# Designing a minibinder for a DUF4116 domain-containing protein

The target is a DUF4116 domain-containing protein from unclassified Bacteroidota.

Target sequence: MQNKKSIKRKELYHYPTKIILAAIEAVDGNVKFHKWLLNSEYPELAALVSAIRHDVDAFNWLMKNNFSQLAAFSNAVDDEEDAIKWLRVHKFNFLLVLVDAVEEKPAAIDWLIKNKLQIFIIFTKKILKLKQDQNLRYADYHTINFK

Starting binder sequence: MSEEFRELLEMLERVIRDALETARERGYDDEEIEELLFQVVYQAVTAFEAEGEITPEEAEEMESRLFRLIRRLLQ

Predicted starting complex, target first:
Amino acid sequence: MQNKKSIKRKELYHYPTKIILAAIEAVDGNVKFHKWLLNSEYPELAALVSAIRHDVDAFNWLMKNNFSQLAAFSNAVDDEEDAIKWLRVHKFNFLLVLVDAVEEKPAAIDWLIKNKLQIFIIFTKKILKLKQDQNLRYADYHTINFK
Amino acid sequence: MSEEFRELLEMLERVIRDALETARERGYDDEEIEELLFQVVYQAVTAFEAEGEITPEEAEEMESRLFRLIRRLLQ
């Protein structure tokens, strides 16, 4: 039995709205709100934002502190198949909707609208922007070094 | 108005401006963008009041300011 500790299954829509807005700001690069989240009752959301930015220590912290679903989500938004499968097997359906929404799949966007969760459309668009900015920086680095 | 009101208002204003810019880049029509942003504002302000972050009077003022901002930005 590899799952001795229970996963803390708090859904993202169960966090206070103020906290989700702060996470949106932190994904956008606002260091003030990232630090504020880290010192709040919900440091797992600060760790999630860092893990989305590929911070290995934050990813490991999420795993160690029974937020495996958030660690998996951070990989799933990069299309890591094992993370997506893990979320599916463990029935983290809302996180899978958000993965699809990051990819702008219409069914996921419609689902969020139907369920009155439009703030998460904003959240996933910020994650998409972050991923696009990471790809642009990587491309610029390689262009410079080819000369 | 409280400090909490001001901070939450500023957060929502940033979210609205960024969302509008992104939605226009993606080709959404103005009615779709307006409905999305009104729902985000309504849902956030309602939650702030229910969670005790702002008073009912502050919630009405925040909605009013943010709805006016959305309409101004869509002109």
């Amino acid at each position: 039995m590899q799952n001795k500790k229970s996963i803390k299954r708090k859904e993202l829509y169960h966090y206070p709205t103020k906290i989700i807005l702060a996470a949106i700001e932190a994904v956008d690069g606002n260091v003030k709100f990232h630090k504020w989240l880290l010192n709040s009752e919900y440091p797992e959301l600060a760790a999630l934002v860092s893990a989305i930015r590929h911070d290995v220590d934050a990813f490991n912290w999420l795993m160690k502190n029974n937020f495996s679903q958030l660690a998996a989500f951070s990989n799933a938004v990069d299309d890591e198949e094992d993370a997506i499968k893990w979320l599916r097997v463990h029935k983290f359906n809302f996180l899978l909707v958000l993965v699809d929404a990051v990819e702008e799949k219409p069914a996921a966007i419609d689902w969020l609208i139907k369920n009155k969760l439009q703030i998460f459309i904003i959240f996933t668009k910020k994650i998409l922007k972050l991923k696009q900015d990471q790809n642009l920086r990587y491309a610029d680095y390689h262009t410079i070094n080819f000369k | 108005m409280s400090e909490e009101f001001r901070e939450l208002l500023e957060m929502l204003e940033r979210v609205i401006r960024d969302a509008l810019e992104t939605a226009r880049e993606r080709g959404y029509d103005d009615e779709e963008i307006e409905e999305l942003l009104f729902q985000v504002v309504y849902q956030a302000v309602t939650a702030f009041e229910a969670e005790g972050e702002i008073t009912p009077e502050e919630a009405e003022e925040m909605e009013s300011r943010l709805f006016r901002l959305i309409r101004r930005l869509l002109q």

All structures and outcomes here are computed predictions, not measurements.

## 1. Leucine 36 to asparagine

Leu36, in the binder's second helix, rests against the target's Gln118. With asparagine there, how does binding compare with the starting design?

It is predicted to be comparable. The smaller, polar side chain only grazes the target's Ile113 and Gln118, so the leucine contact seems to contribute little. The starting design remains the incumbent, the best so far.

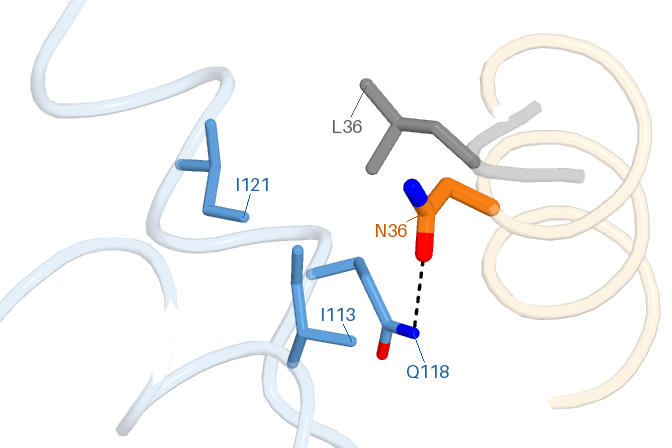
Leucine 36 to asparagine near the target's Ile113, Gln118 and Ile121, with the old side chain gray, the new one orange and target residues blue. The close-ups each come from a single predicted structure, whose polar contacts are dashed; a bond that most other predictions lack is treated as absent in the text.

## 2. Valine 40 to methionine

One turn along, the binder's Val40 also lies against the target's Gln118. Is methionine likely to strengthen binding?

Yes, a gain is predicted, and this mutant becomes the incumbent. Met40 keeps the Gln118 contact while its surroundings shift. The binder's Leu36 moves from Gln118 to the target's Ile113, its Arg26 meets the target's Ile109, and its Glu25 forms a salt bridge with the target's Lys125. The binder's Arg14 and Gln39 lose some packing. The longer, flexible side chain may let the helices settle better against the target's isoleucines.

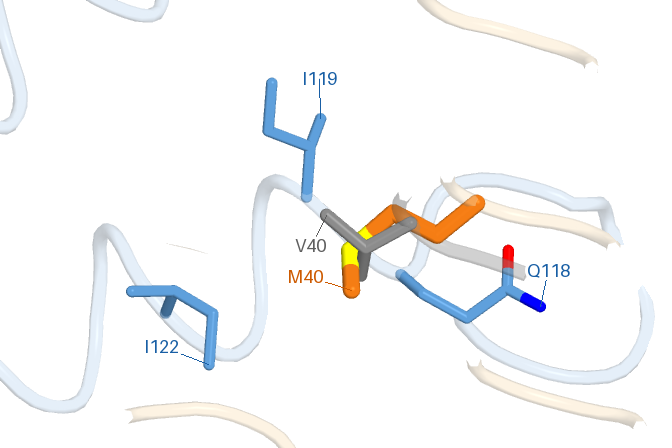
Valine 40 to methionine, with the target's Gln118, Ile119 and Ile122.

## 3. Glutamate 4 to aspartate

Glu4, early in the binder's first helix, forms a salt bridge with the target's Lys18. Is shortening it to aspartate worthwhile?

Not for binding, where no change is expected. Asp4 keeps the charge but makes no lasting contact with the target, suggesting that this bridge is dispensable. The incumbent stays.

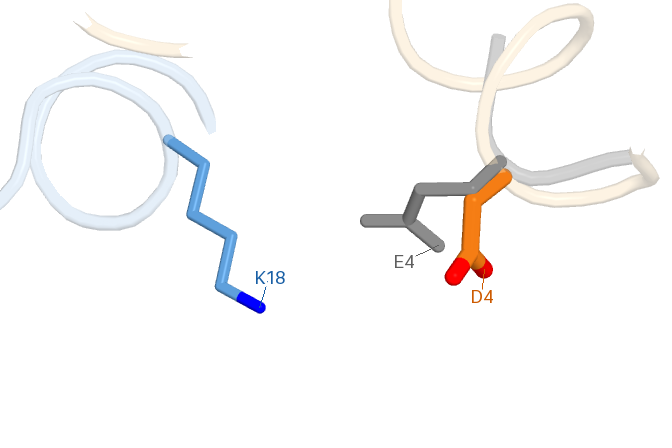
Glutamate 4 to aspartate, with the target's Lys18.

## 4. Aspartate 18 to threonine and alanine 47 to glycine

In the binder's first helix, Asp18 touches the target's Ile122 and forms a salt bridge with its Lys126. In the second, Ala47 just brushes the target's Thr17. Do these swaps improve the binder?

It appears so: predicted binding rises, and both are carried forward. Thr18 lies against Ile122 and Lys126 and hydrogen-bonds to the lysine, a fitting role for a side chain with both a methyl and a hydroxyl. Gly47 still only brushes Thr17, but the binder's Glu51 now contacts that threonine and hydrogen-bonds to it, perhaps because it can approach more closely. Either swap, or both, could account for the gain.

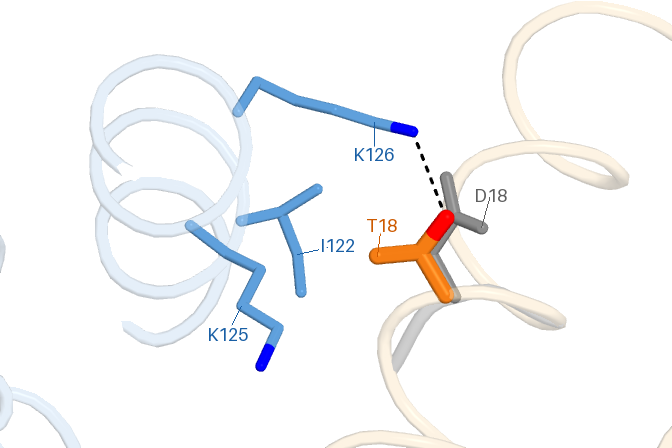
Aspartate 18 to threonine, with the target's Ile122, Lys125 and Lys126.

## 5. Threonine 18 to tryptophan

The binder's new Thr18 touches the target's Ile122 and hydrogen-bonds to its Lys126. Does tryptophan strengthen or weaken the complex?

Neither, by prediction, so threonine stays. The large ring retains Ile122 and Lys126 and also reaches the target's Ile24, Glu25 and Asp28. However, the hydrogen bond disappears, the binder's Val15 leaves Ile122, and its Glu7 leaves the target's Lys32 and Phe33. The gains and losses may cancel.

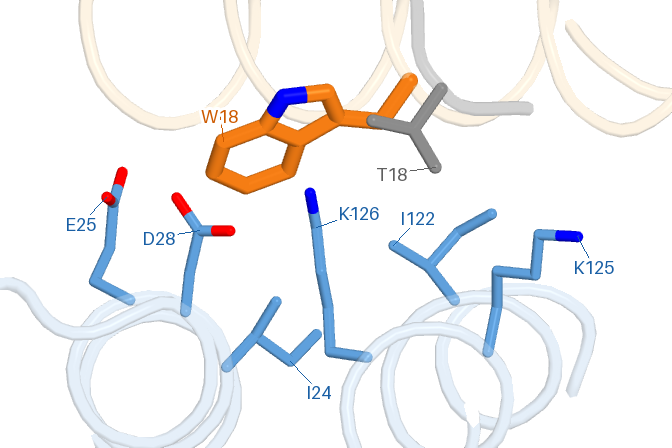
Threonine 18 to tryptophan, with the target's Ile24, Glu25, Asp28, Ile122, Lys125 and Lys126.

## 6. Phenylalanine 48 to tyrosine and glutamate 51 to glutamine

Late in the binder's second helix, Phe48 sits against the target's Thr17, Lys18 and Leu21. The binder's Glu51 touches the target's Pro16 and Thr17, hydrogen-bonding to the threonine's side chain and backbone. Do these swaps disrupt the association?

Yes, predicted binding falls sharply, and neither is kept. Tyr48 has the same partners as before, but Gln51 retains only Pro16. A carboxylate is well suited to accepting hydrogen bonds at the start of a helix, where Thr17 sits, so losing it is a plausible cause. The tyrosine's hydroxyl could also be costly, and this mutant cannot separate the two.

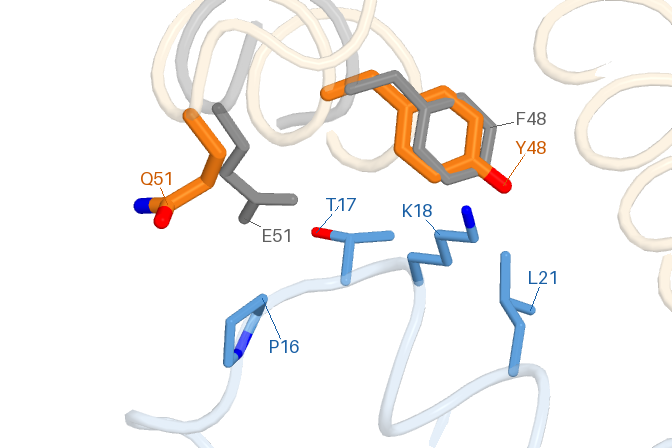
Phenylalanine 48 to tyrosine and glutamate 51 to glutamine, with the target's Pro16, Thr17, Lys18 and Leu21.

## 7. Alanine 19 to arginine

Ala19, in the binder's first helix, nestles against the target's Ile122. With arginine there, how does the mutant compare with the incumbent?

It is predicted to bind far worse and is discarded. The binder no longer has a reliable placement on the target, so its contacts cannot be read. A long, charged side chain probably cannot fit where a methyl group meets a hydrophobic surface.

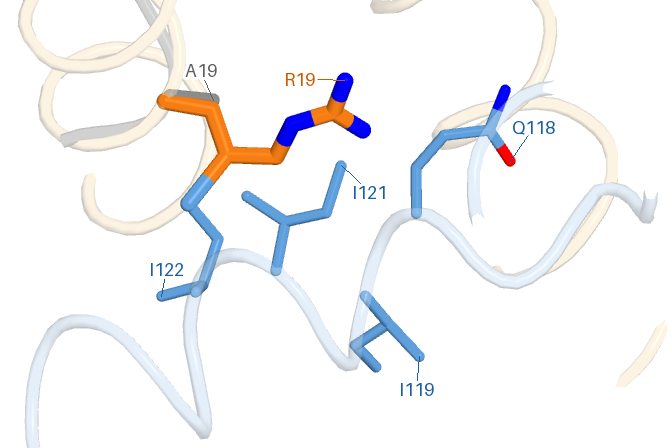
Alanine 19 to arginine, with the target's Gln118, Ile119, Ile121 and Ile122.

## 8. Methionine 11 to phenylalanine

From the binder's first helix, Met11 lies among the target's Leu21, Ala22, Glu25 and Phe33. Is phenylalanine likely to strengthen binding?

No, it is predicted to weaken it greatly, and methionine stays. Phe11 loses Ala22 while keeping the other partners. The binder's Glu7 and Gln43 also lose packing, and new contacts, including some with the target's Pro106 and Asp110, do not compensate. A rigid ring may be unable to follow a hollow that flexible methionine fills.

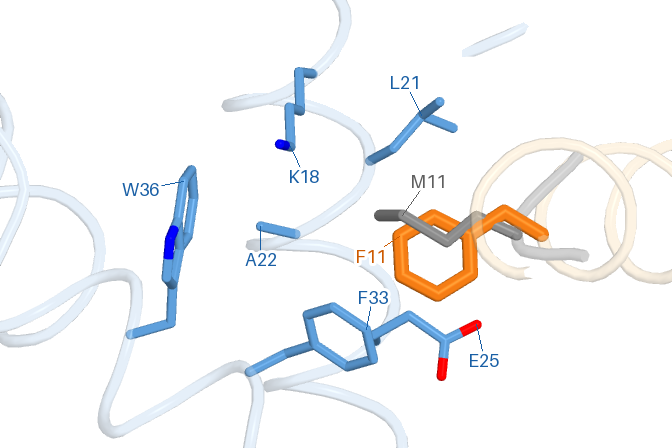
Methionine 11 to phenylalanine, with the target's Lys18, Leu21, Ala22, Glu25, Phe33 and Trp36.

## 9. Arginine 26 to aspartate

Arg26, at the end of the binder's first helix, leans on the target's Ile109. Is reversing its charge with aspartate worthwhile?

Probably not, since binding is predicted to fall. Asp26 loses Ile109 and only skims the target's Lys125, which gains a contact with the binder's Thr22 but loses its salt bridge to the binder's Glu25. Aspartate lacks arginine's reach, and its charge may sit poorly near the target's Glu104. The incumbent holds.

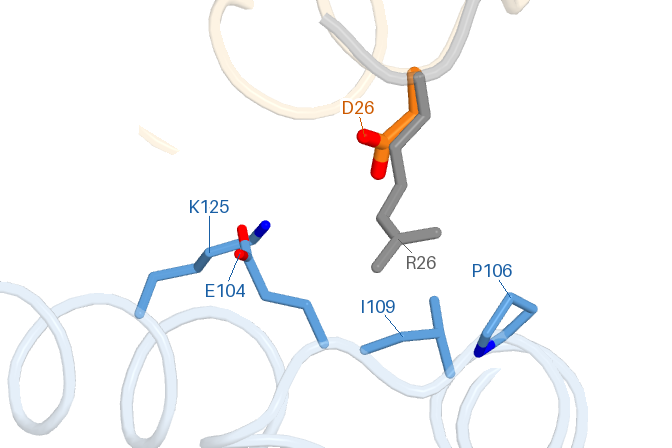
Arginine 26 to aspartate, with the target's Glu104, Pro106, Ile109 and Lys125.

## 10. Leucine 12 to tyrosine and arginine 26 to lysine

In the binder's first helix, Leu12 touches the target's Leu21, and Arg26 touches its Ile109. Is the binder improved by tyrosine and lysine at these positions?

It appears not; predicted binding worsens, and both swaps are dropped. Each new residue keeps its predecessor's partner, but the binder's Thr18 loses its packing and hydrogen bond with the target's Lys126. The bulkier tyrosine may nudge the helix, or lysine may be an imperfect substitute for arginine. Neither is tested alone.

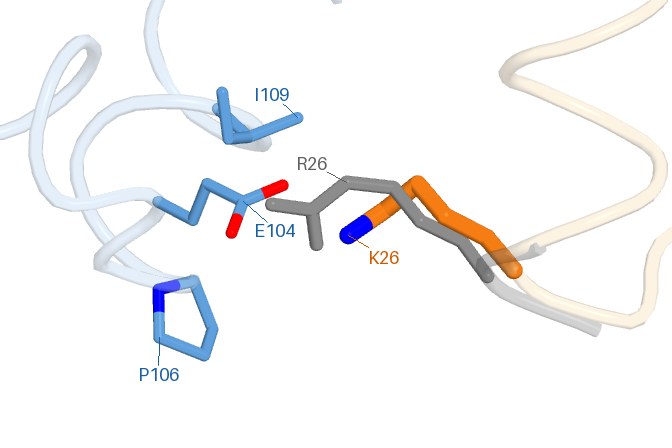
Arginine 26 to lysine, with the target's Glu104, Pro106 and Ile109.

## 11. Phenylalanine 48 to leucine

The binder's Phe48 lies across the target's Thr17, Lys18 and Leu21. Does leucine strengthen or weaken the complex?

It is predicted to strengthen it, making this mutant the incumbent. Leu48 keeps the same partners, and the binder's Val15 and Met40 now reach the target's Ile119, although the salt bridge from the binder's Glu4 to Lys18 is lost. A smaller hydrophobic side chain may let the binder sit closer. That would also fit the poor showing of the mutant containing the larger Tyr48.

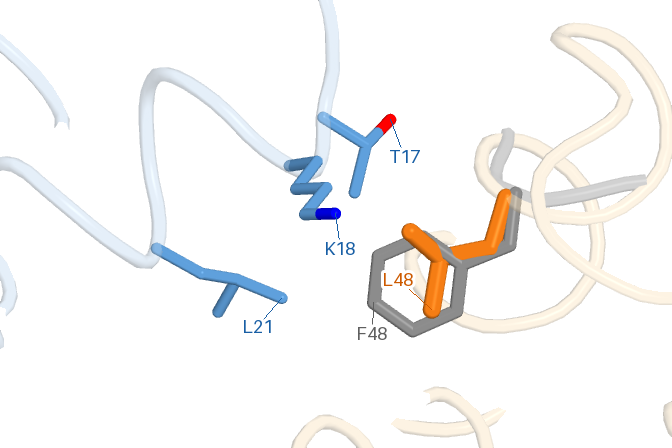
Phenylalanine 48 to leucine, with the target's Thr17, Lys18 and Leu21.

## 12. Glutamine 39 to isoleucine

Gln39, in the binder's second helix, makes only glancing contact with the target's Lys116 and Gln118. Does isoleucine disrupt the association?

No, the association is predicted to be unaffected. Ile39 merely grazes Gln118, so the added hydrophobic surface seems to find little to cover. The swap is not kept.

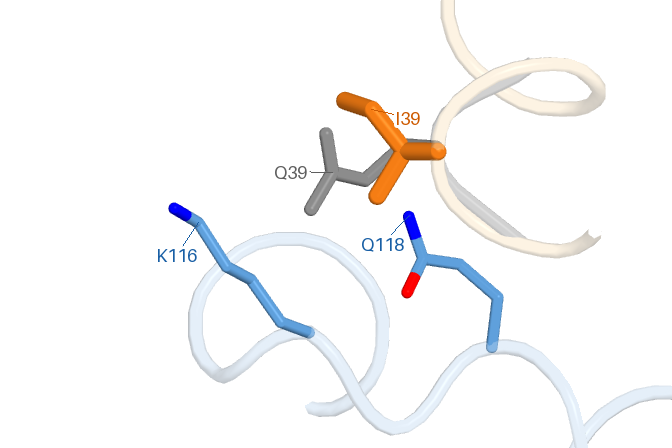
Glutamine 39 to isoleucine, with the target's Lys116 and Gln118.

## 13. Glutamate 7 to methionine

Glu7, in the binder's first helix, forms a salt bridge with the target's Lys32 and rests on its Phe33. How does a methionine mutant compare with the incumbent?

Its predicted binding is similar, so the incumbent stands. Met7 keeps Phe33 but cannot form the bridge. The binder's Glu4 pairs with the target's Lys18 again, while its Leu48 slips off the target's Leu21. The charge at position 7 appears optional.

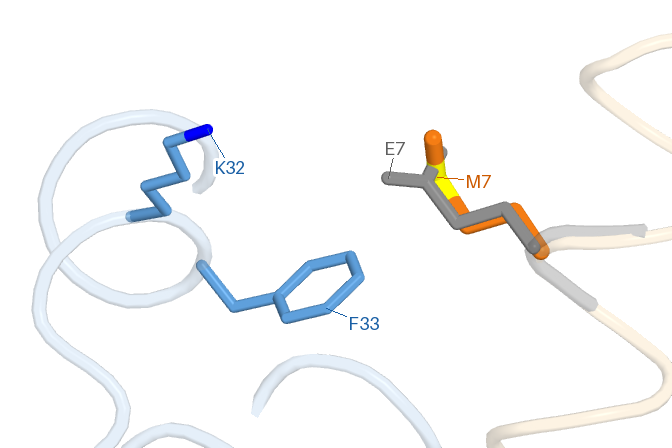
Glutamate 7 to methionine, with the target's Lys32 and Phe33.

## 14. Glutamate 7 to methionine and glutamate 53 to aspartate

The binder's Glu7 contacts the target's Lys32 and Phe33. Its Glu53, in the loop after the second helix, lies against the target's Lys18 in a salt bridge. Is swapping both likely to strengthen binding?

No, the predicted effect is neutral, and neither is kept. Met7 behaves as it does alone, and the binder's Met40 also loses the target's Ile119. Asp53 preserves both the packing and the bridge with Lys18, so a shorter acid seems to serve here.

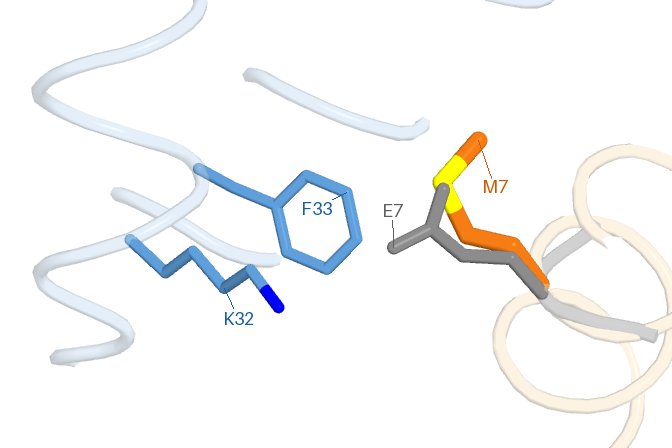
Glutamate 7 to methionine, with the target's Lys32 and Phe33.

## 15. Glutamine 39 to isoleucine and glutamate 53 to aspartate

The binder's Gln39 skims the target's Lys116 and Gln118, while its Glu53 pairs with the target's Lys18. Is combining these swaps worthwhile?

Not for binding, which is expected to stay level. Ile39 again only grazes Gln118. Asp53 touches Lys18 without a salt bridge this time, and the binder's Glu4 forms one instead. That lysine seems able to take either acidic partner. The incumbent is unchanged.

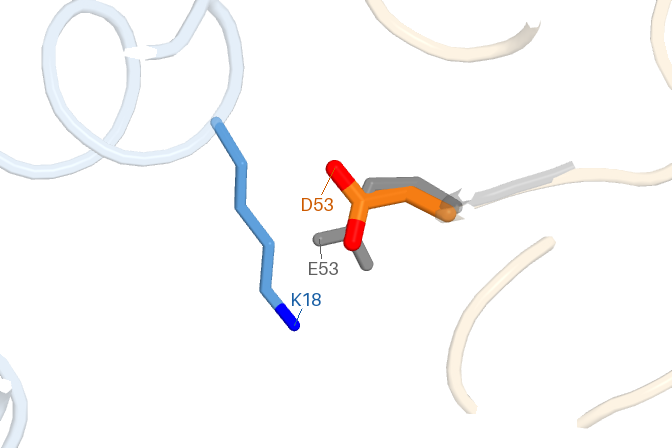
Glutamate 53 to aspartate, with the target's Lys18.

## 16. Aspartate 29 to threonine and glutamine 43 to threonine

Asp29, in the loop after the binder's first helix, has no stable contact with the target. Gln43, in the second helix, touches the target's Lys116 and hydrogen-bonds to its backbone. Do threonines at both positions improve the binder?

It appears not; predicted binding is about the same, and both are set aside. Thr29 also stays clear of the target. The shorter Thr43 loses the hydrogen bond and hardly reaches Lys116, suggesting that this bond adds little.

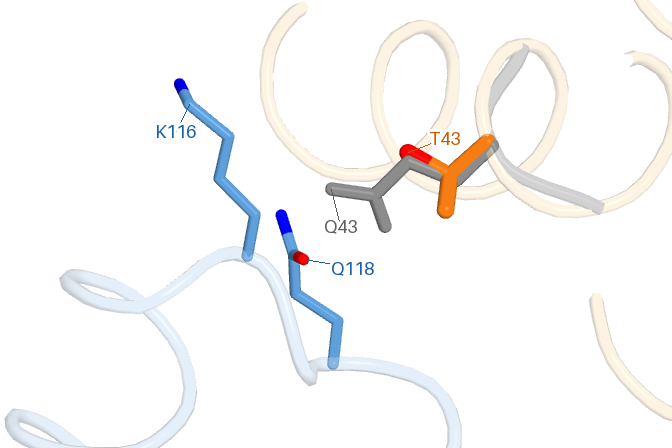
Glutamine 43 to threonine, with the target's Lys116 and Gln118.

## 17. Leucine 36 to phenylalanine

In the incumbent, the binder's Leu36 rests on the target's Ile113. Does phenylalanine strengthen or weaken the complex?

It is predicted to do neither, so leucine stays. Phe36 spreads over the target's Ile113, Gln118 and Ile121. The target's Ile122 gains the binder's Met40 but loses its Ala19, and the binder's Glu7 comes off the target's Phe33. The ring seems to redistribute packing without improving it.

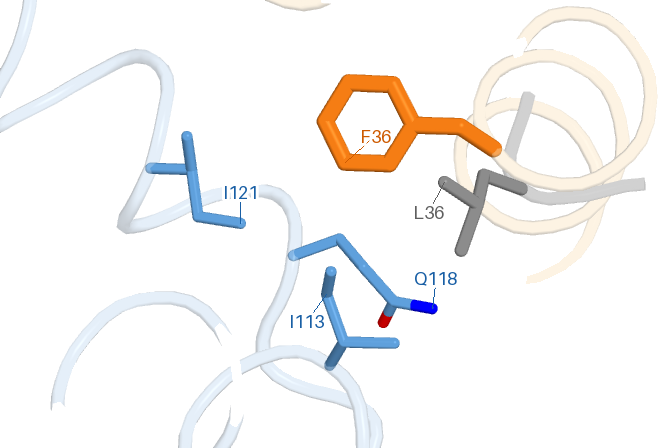
Leucine 36 to phenylalanine, with the target's Ile113, Gln118 and Ile121.

## Which design comes out best, and what does this target want?

The best is mutant 11, which carries aspartate 18 to threonine, valine 40 to methionine, alanine 47 to glycine and phenylalanine 48 to leucine. It is predicted to bind far better than the starting design, with a confidently modelled interface.

Final binder sequence: MSEEFRELLEMLERVIRTALETARERGYDDEEIEELLFQMVYQAVTGLEAEGEITPEEAEEMESRLFRLIRRLLQ

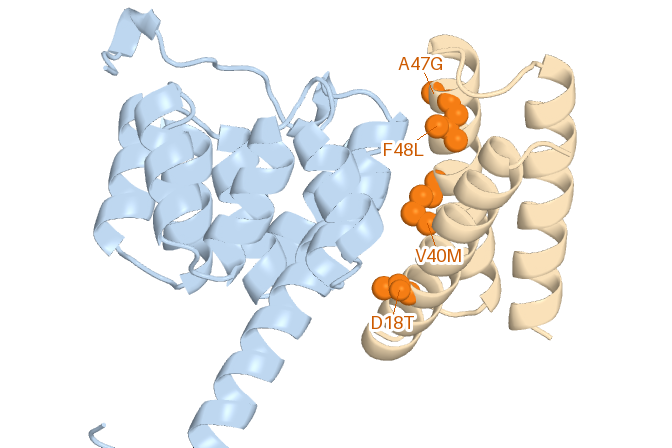
The final complex, with the target pale blue, the binder pale orange and side chains that differ from the start as orange spheres.

The predictions favor well-fitted, nonaromatic side chains on two hydrophobic patches. Around the target's Leu21, Ala22 and Phe33, they favor flexible methionine at binder position 11 and leucine at 48, with Leu12 alongside. Around the target's Ile119 and Ile122, they favor methionine at 40 and a small residue at 19, with Val15 alongside.

At the margins, they favor a long, positive side chain at binder position 26, against the target's Ile109. With less certainty, because the swaps come in pairs, they favor glutamate at 51 to hydrogen-bond with the target's Thr17, and threonine at 18 together with glycine at 47. Binder positions 4, 7, 29, 36, 39, 43 and 53 tolerate the swaps tried without a predicted gain.

The changes to avoid are arginine at 19, phenylalanine at 11, aspartate at 26, and the pairings of Tyr48 with Gln51 and Tyr12 with Lys26. No added aromatic ring improves predicted binding, even where it touches more of the target.